Interviewer: What is the target, and where does the binder sit?

Designer: It is an HxlR-type helix-turn-helix protein from Actinomycetes. An 84-residue minibinder lays three strands and a loop across its helices and a neighbouring hairpin. All structures and effects here are computed, with none measured experimentally.

Interviewer: The target sequence is: MSDQGSHVTFQHGQEFLAAISERWNYQILREVFFGVGRFGELKRALGISANILTARLNSLTELGLLTKRAYRSDKPWYEYQLTDSARELVVPAIAAITRWAETYATDTDVTQHPLMHTTCGNPTSPYLACSSCHQPVEASTLRPTSTEEGGAGQR

The starting binder is: DDDYDDIEIAYEIHNGRMQITVYVEGDDDADEYDFLPAEMDAAAEAFRRAANSPRATALRSKVDDRVVRYLEQVRRQLRRRRRQ

Computed backbone of the complex, before any changes:
């Protein structure tokens, strides 16, 4: 009997995929990762209306991807930050898109702020590696597996 | 009185609470207020009093008046939905 956690995890996974598939949601998470966490900063960086930004920030907070923190006692002003869960889930996607932009786009904002690998202390551009041979992969070296490659009778 | 002054107001019902965000174009921050629906009338009165204060700046009066209008609009919408 499968446990309830496995079923819930699958359902939450689809909710997470839906959330990060929205243009505004992914873009918000990326800006917050790069240190842009104030409402007006986000609104200006994204060109988004206050109504949409408010709804998205509330949704991302409810999903456990953002926290909202007051940073002045004399103003009703808040700063948004990624949760640890959001970092684990979103940072790999940010890294992949950043590497793509370095390769194929001329947008200097992405290439001017490389990622830092804290383990080795160097700026880095993470890449994909094959889990079987551990070598770097390029897009041209990947294709979907076909059922015929799985062998006759292995259906 | 709806002069273009770069003020945007957003509201959301979130976790049973009413959130209002007031953003002035060019600012890095926005005012984010949070209260229960039962507090809406008191909040509207407080913003109305602030807007009509003889010492309020013109910008503050515009902000507070627009907040009052949005609160009244939302309150009317919530009353219609509750009756259905």
């Amino acid at each position: 009997m499968s446990d309830q956690g496995s079923h819930v995890t699958f359902q939450h996974g689809q909710e997470f995929l839906a959330a990060i598939s929205e243009r505004w949601n992914y873009q918000i998470l990326r800006e917050v990762f790069f240190g842009v966490g104030r409402f007006g900063e986000l609104k200006r960086a994204l060109g988004i209306s206050a109504n949409i930004l408010t709804a998205r920030l509330n949704s991302l907070t409810e999903l456990g991807l953002l926290t909202k923190r007051a940073y002045r006692s004399d103003k009703p002003w808040y700063e948004y930050q990624l949760t640890d869960s959001a970092r684990e889930l979103v940072v790999p996607a940010i890294a992949a898109i950043t590497r793509w932009a370095e390769t194929y786009a001329t947008d200097t904002d992405v290439t001017q702020h490389p990622l830092m690998h804290t383990t080795c202390g160097n700026p880095t551009s993470p890449y994909l590696a094959c889990s079987s041979c551990h070598q770097p992969v390029e897009a041209s070296t990947l294709r979907p597996t076909s059922t015929e490659e799985g062998g006759a009778g292995q259906r | 009185d709806d002069d273009y002054d770069d003020i945007e107001i957003a509201y959301e019902i979130h976790n049973g609470r009413m959130q209002i965000t007031v953003y002035v174009e060019g600012d890095d921050d926005a005012d984010e207020y949070d209260f229960l629906p039962a507090e809406m009338d008191a909040a509207a009165e407080a913003f109305r009093r602030a807007a009509n204060s003889p010492r309020a700046t013109a910008l503050r009066s515009k902000v507070d008046d627009r907040v009052v209008r949005y609160l009244e609009q939302v309150r009317r919408q919530l009353r219609r939905r509750r009756r259905q």

What lines the site?

Designer: The target offers positive charges at Arg38, Lys43, Arg44 and Lys68, rings at Phe39, Tyr71, Pro76, Trp77, Tyr78 and Tyr80, and a helical face running from Ala50 to Glu62.

Interviewer: The first round is E8P/I9V/D29G. What do those binder residues touch?

Designer: On the first strand, Glu8 pairs with target Lys43 and hydrogen-bonds to Ala50's backbone, while Ile9 grazes Asn51. In the loop, Asp29 pairs with Arg38, hydrogen-bonds to Tyr71 and leans on Trp77. The variant is predicted to bind more weakly. Val9 still grazes Asn51, but Pro8 loses steady contact and Gly29 only brushes the target. The lost salt bridges probably matter.

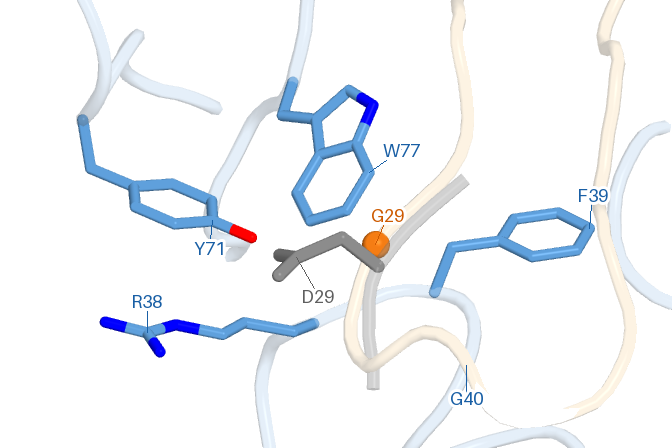
D29G near target Arg38, Tyr71 and Trp77, with the old side chain gray, the new one orange and target residues blue. Dashes in these pictures mark polar contacts in a single prediction; the description keeps to bonds found in a majority of the models.

Interviewer: What about D27N/A30R/E32M?

Designer: Binder Asp27's backbone bonds to target Arg44, and Ala30 rests on Phe39. Third-strand Glu32 pairs with Lys68, meets Tyr78, and hydrogen-bonds to Tyr80 and Pro76's backbone. These replacements are predicted to destabilize the complex. Asn27 and Arg30 keep their contacts, but the binder shifts and Met32 lies against Thr54 instead. Methionine cannot replace the polar link to Tyr80, which may contribute.

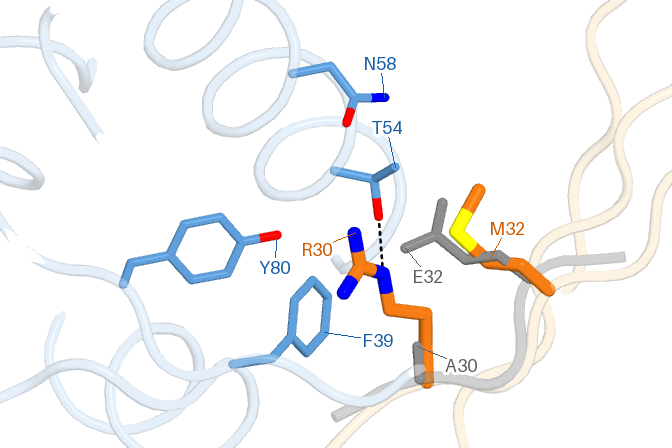
E32M and A30R near target Phe39, Thr54 and Tyr80, with the old binder overlaid on the new pose.

Interviewer: And Y23F/A30E/Y33F?

Designer: Tyr23, on the binder's second strand, covers target Phe39, Gly40 and Lys43. Ala30 touches Phe39, and Tyr33 touches Pro76. Predicted binding is far weaker, with no reliable placement to read contacts from. Burying a charge beside Phe39 could be costly, though the missing hydroxyls may also count.

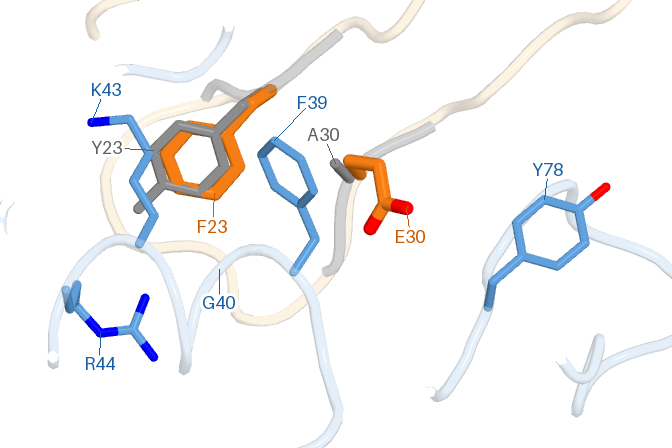
Y23F and A30E near target Phe39, Gly40 and Lys43.

Interviewer: How does E8D/D27N/D29I fare?

Designer: Binder Glu8, Asp27 and Asp29 engage target Lys43, Arg44 and Arg38, respectively. The set is predicted to destabilize the complex greatly, leaving its arrangement uncertain. The loop sheds negative charge beside the arginines, and the shorter Asp8 may not reach Lys43.

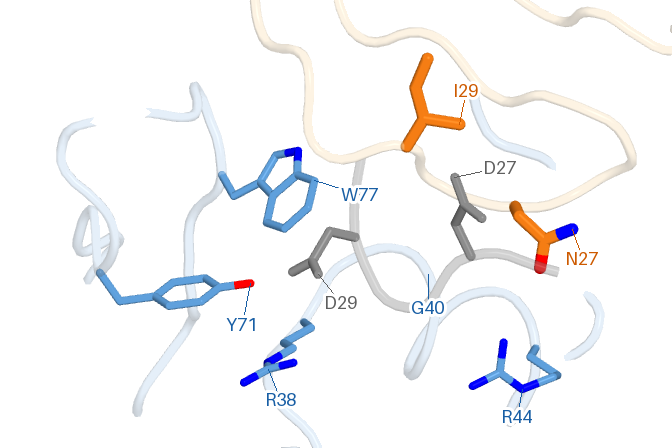
D29I and D27N, overlaid on the earlier pose, near target Arg38, Arg44 and Tyr71.

Interviewer: What happens with G26I/D27Y/E32A?

Designer: Binder Gly26 skims target Arg44, Asp27 bonds to it, and Glu32 reaches Lys68 and Tyr80. The variant is predicted to bind much more weakly and finds no dependable position. Alanine cannot reach Tyr80, and branched isoleucine may strain a turn that glycine allows.

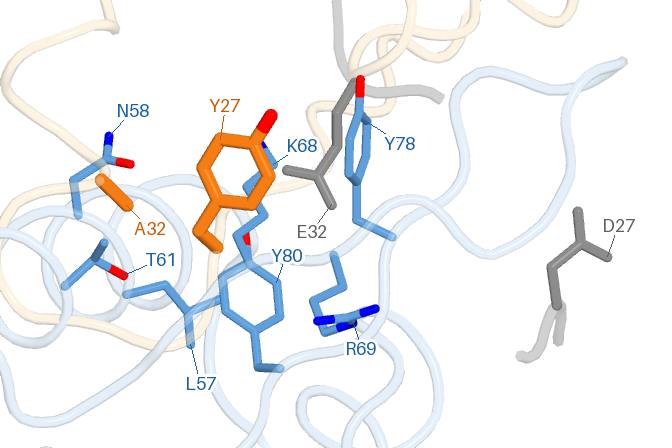
E32A and D27Y, overlaid on the earlier pose, with target Lys68, Tyr78 and Tyr80.

Interviewer: Next comes Q19K/D29N/A30D.

Designer: The binder's second-strand Gln19 hydrogen-bonds to target Asn58, Asp29 pairs with Arg38, and Ala30 meets Phe39. A large destabilization is predicted, and the docking is unresolved. Moving the loop's acid along by one residue may both sacrifice the salt bridge and press a charge against a nonpolar ring.

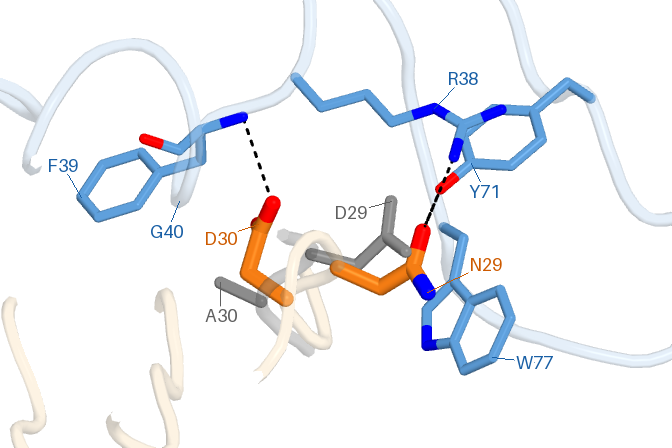
D29N and A30D near target Arg38, Phe39 and Tyr71.

Interviewer: What of G26S/D31E/Y33L?

Designer: Binder Gly26 lies near target Arg44. Third-strand Asp31 hydrogen-bonds to Trp77 and, like Tyr33, rests against Pro76. This combination is predicted to bind far more weakly, without a trustworthy arrangement. Glutamate keeps the charge but may overshoot Trp77, and leucine lacks a flat ring to lay against proline.

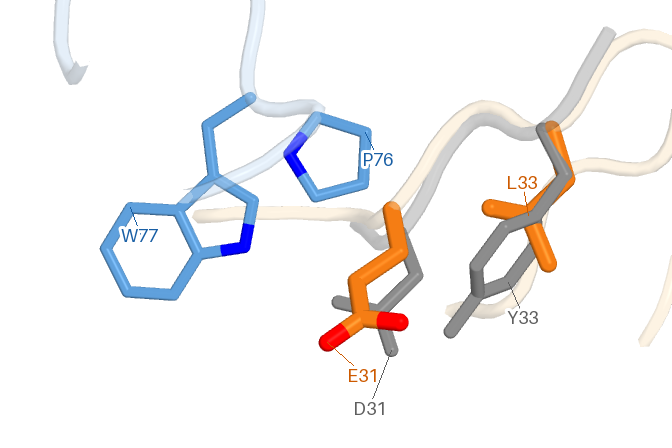
D31E and Y33L beside target Pro76 and Trp77.

Interviewer: And the round with Q19M/E25N/D31G?

Designer: Binder Gln19 bonds to target Asn58 and Asp31 to Trp77, while loop residue Glu25 has no lasting partner. The replacements are predicted to destabilize the complex severely, and no placement is convincing. Glycine gives up the side chain beside Trp77 and could loosen the strand, but its share is unknown.

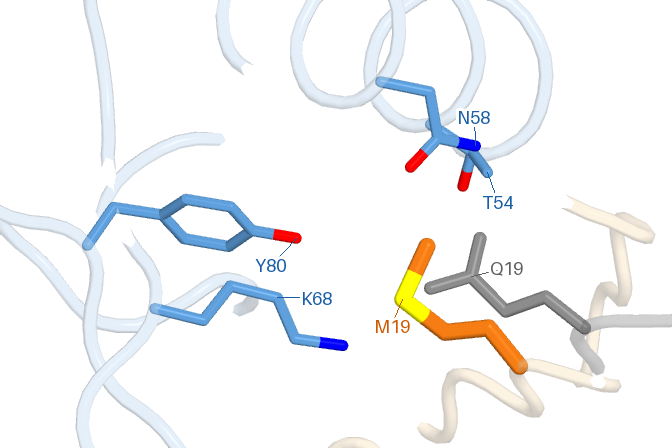
Q19M near target Thr54, Asn58 and Lys68.

Interviewer: What does E8M/A10R/A30S do?

Designer: Binder Glu8 pairs with target Lys43, Ala10 nestles against Ala50, Asn51 and Thr54, and Ala30 meets Phe39. Much weaker binding is predicted, with the binder's position in doubt. Methionine cannot form the salt bridge, and arginine may crowd a space where a methyl group fits.

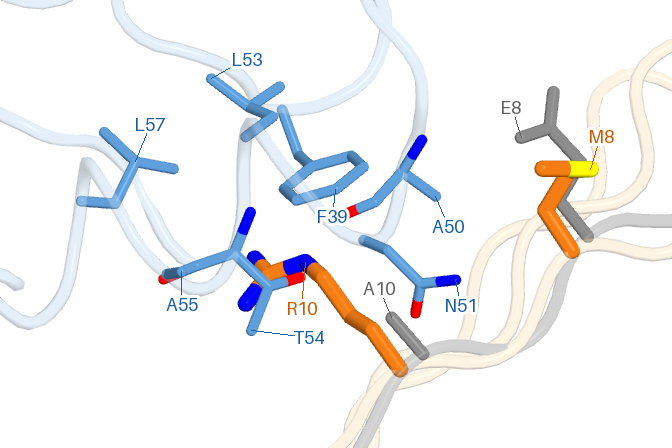
E8M and A10R, overlaid on the earlier pose, near target Ala50, Asn51 and Thr54.

Interviewer: How about E8V/Y23F/A30M?

Designer: Binder Glu8 and Tyr23 both meet target Lys43, while Tyr23 and Ala30 share Phe39. The complex is predicted to be strongly destabilized, and its geometry is unclear. Extra hydrophobicity apparently fails to make up for the polar groups removed near Lys43.

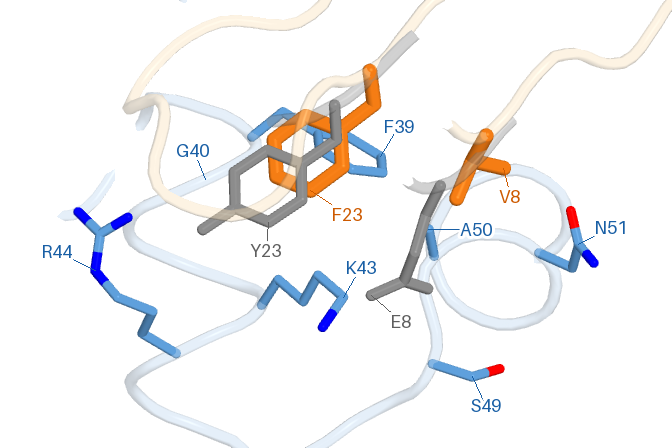
Y23F and E8V near target Phe39, Lys43 and Ala50.

Interviewer: Then Q19M/D29L/A30F?

Designer: Binder Gln19 touches target Asn58, Asp29 links Arg38, Tyr71 and Trp77, and Ala30 sits by Phe39. The variant is predicted to bind far more weakly, with no settled docking. Leucine resembles aspartate in shape but offers Arg38 no charge, and phenylalanine may overfill position 30.

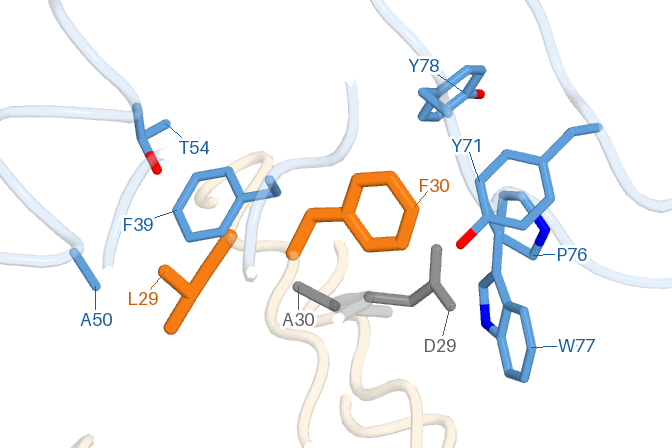
A30F and D29L near target Phe39, Tyr71 and Trp77.

Interviewer: What follows from Y23H/E25Y/D29Y?

Designer: Binder Tyr23 covers target Phe39, Gly40 and Lys43, Glu25 has no steady contact, and Asp29 pairs with Arg38. The prediction is a sharply destabilized complex of uncertain structure. Histidine offers a smaller, more polar ring, and the loop again loses acids facing a positive patch.

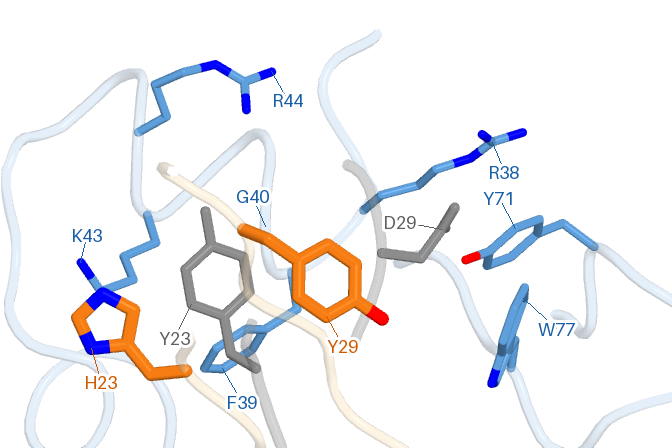
Y23H and D29Y near target Arg38, Phe39 and Lys43.

Interviewer: And Q19F/D41A/L59R?

Designer: Gln19 hydrogen-bonds to target Asn58, while Asp41 and Leu59, in the binder's helices, make no lasting target contact. This variant is predicted to bind more tightly and becomes the running best. Phe19 lies against Asn58, and the helix positions stay off the interface. Binder Glu12 gains a hydrogen bond to Ala55's backbone, and Gly26's backbone gains one to Arg44. A broad ring may suit this helical face, although the helix replacements could help indirectly.

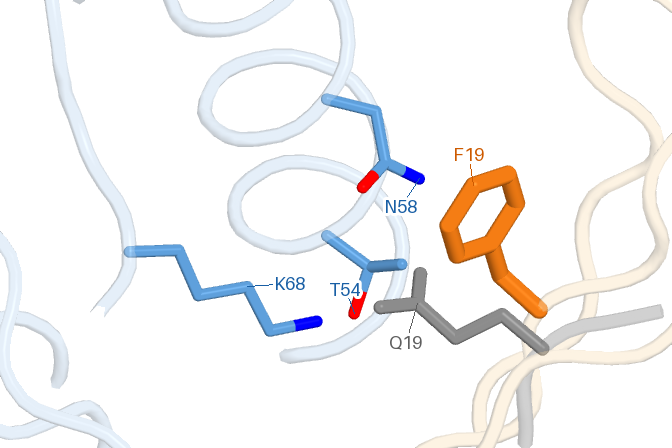
Q19F near target Thr54, Asn58 and Lys68.

Interviewer: On that background, what about E12A/H14I/E32Q?

Designer: On the binder's first strand, Glu12 hydrogen-bonds to target Ala55 and Asn58, and His14 touches Asn58. Glu32 pairs with Lys68 and contacts Phe39, Pro76, Tyr78 and Tyr80. The set is predicted to stabilize the complex and is carried forward as the running best.

Ala12 rests on Ala55, and Ile14 spreads over Ala55, Asn58 and Ser59. Gln32 gives up the salt bridge but keeps the hydrogen bonds to Pro76 and Tyr80. Elsewhere, Glu8 and Asp28 lose hydrogen bonds to the backbones of Ala50 and Glu41. Closer nonpolar contact with the helix may outweigh these losses, though no replacement is tested alone.

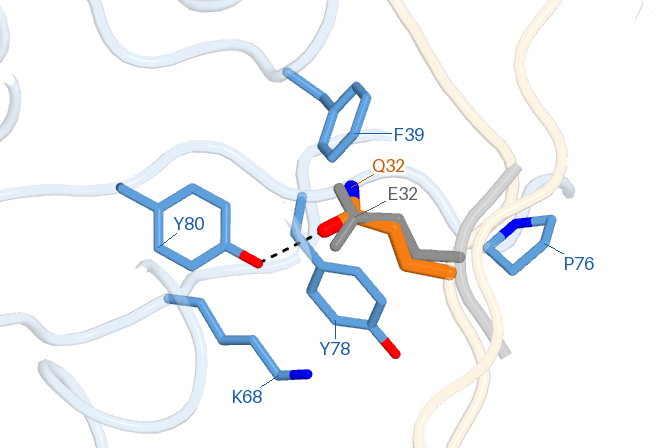
E32Q among target Phe39, Lys68, Pro76, Tyr78 and Tyr80.

Interviewer: What does N15D/A30V/Q32R bring?

Designer: Binder loop residue Asn15 brushes target Glu62, Ala30 meets Phe39, and Gln32 bonds to Pro76 and Tyr80. Predicted binding is much weaker than for the running best, and the placement is unreliable. Like charges may repel, with Asp15 near Glu62 and Arg32 near Lys68.

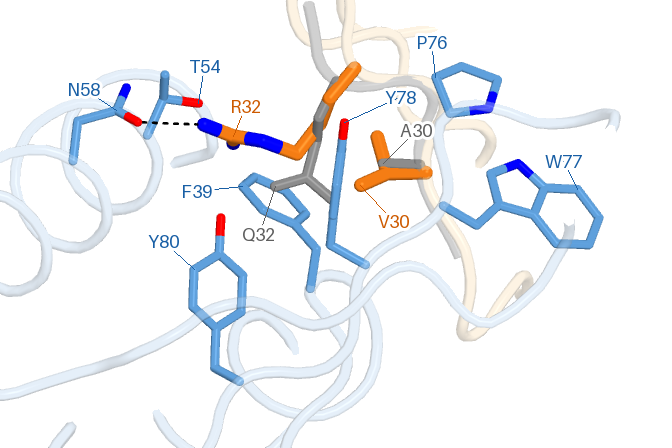
Q32R and A30V near target Phe39, Tyr78 and Tyr80.

Interviewer: How does D27S/D29Y/Y33I compare?

Designer: Binder Asp27 bonds to target Arg44, Asp29 engages Arg38, Tyr71 and Trp77, and Tyr33 rests on Pro76. The replacements are predicted to destabilize the complex greatly. The binder shifts, leaving Ser27 only grazing Gly40 and Arg44, Tyr29 holding just Trp77, and Ile33 without steady contact. Asp28 picks up Arg38, but Glu8 loses Lys43 and Ile14 leaves Asn58 and Ser59. This suggests the loop and third strand help position the whole sheet.

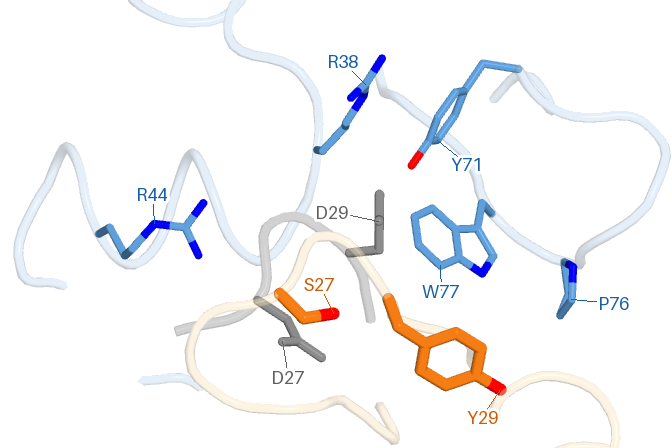
D29Y and D27S near target Arg38, Arg44 and Trp77.

Interviewer: And F19L/E25H/A30F?

Designer: Binder Phe19 lies on target Asn58, Glu25 now pairs with Lys43, and Ala30 touches Phe39. The variant is predicted to bind far more weakly, with no credible docking. Losing the ring, losing the acid and crowding Phe39 are all plausible causes.

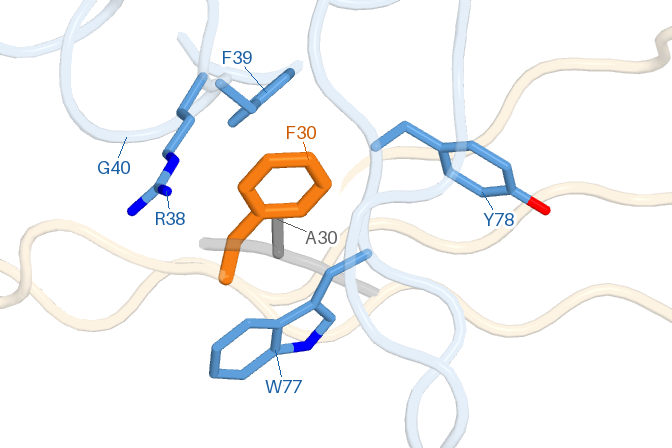
A30F near target Arg38, Phe39 and Trp77.

Interviewer: Which design comes out best overall?

Designer: The one combining Q19F/D41A/L59R with E12A/H14I/E32Q. It is predicted to bind far more tightly than the start, with a confidently modelled interface.

Its sequence is: DDDYDDIEIAYAIINGRMFITVYVEGDDDADQYDFLPAEMAAAAEAFRRAANSPRATARRSKVDDRVVRYLEQVRRQLRRRRRQ

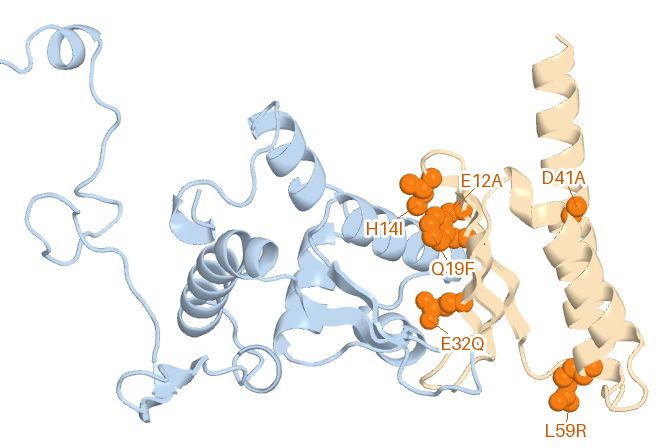
The final complex, with the target pale blue, the binder pale orange and side chains that differ from the start as orange spheres.

Interviewer: So what does this target want from a binder?

Designer: The predictions favor acids facing its positive patch: binder Glu8 and Glu25 for target Lys43, Asp28 for Arg44, and Asp29 for Arg38. Around target Phe39, they favor Thr21, aromatic Tyr23 and small Ala30. The target's hairpin suits Asp31 beside Trp77, Tyr33 against Pro76, and a hydrogen-bonding side chain at binder position 32 for Tyr80, where neutral glutamine serves. Along the target helix, they favor nonpolar residues: small Ala10 and Ala12, branched Ile14 and aromatic Phe19.

Because the replacements come in groups, each preference is an inference. Still, the predictions argue against removing the acids at binder positions 8 and 29, enlarging Ala30, replacing Tyr23 or Tyr33, or setting like charges beside target Glu62 and Lys68.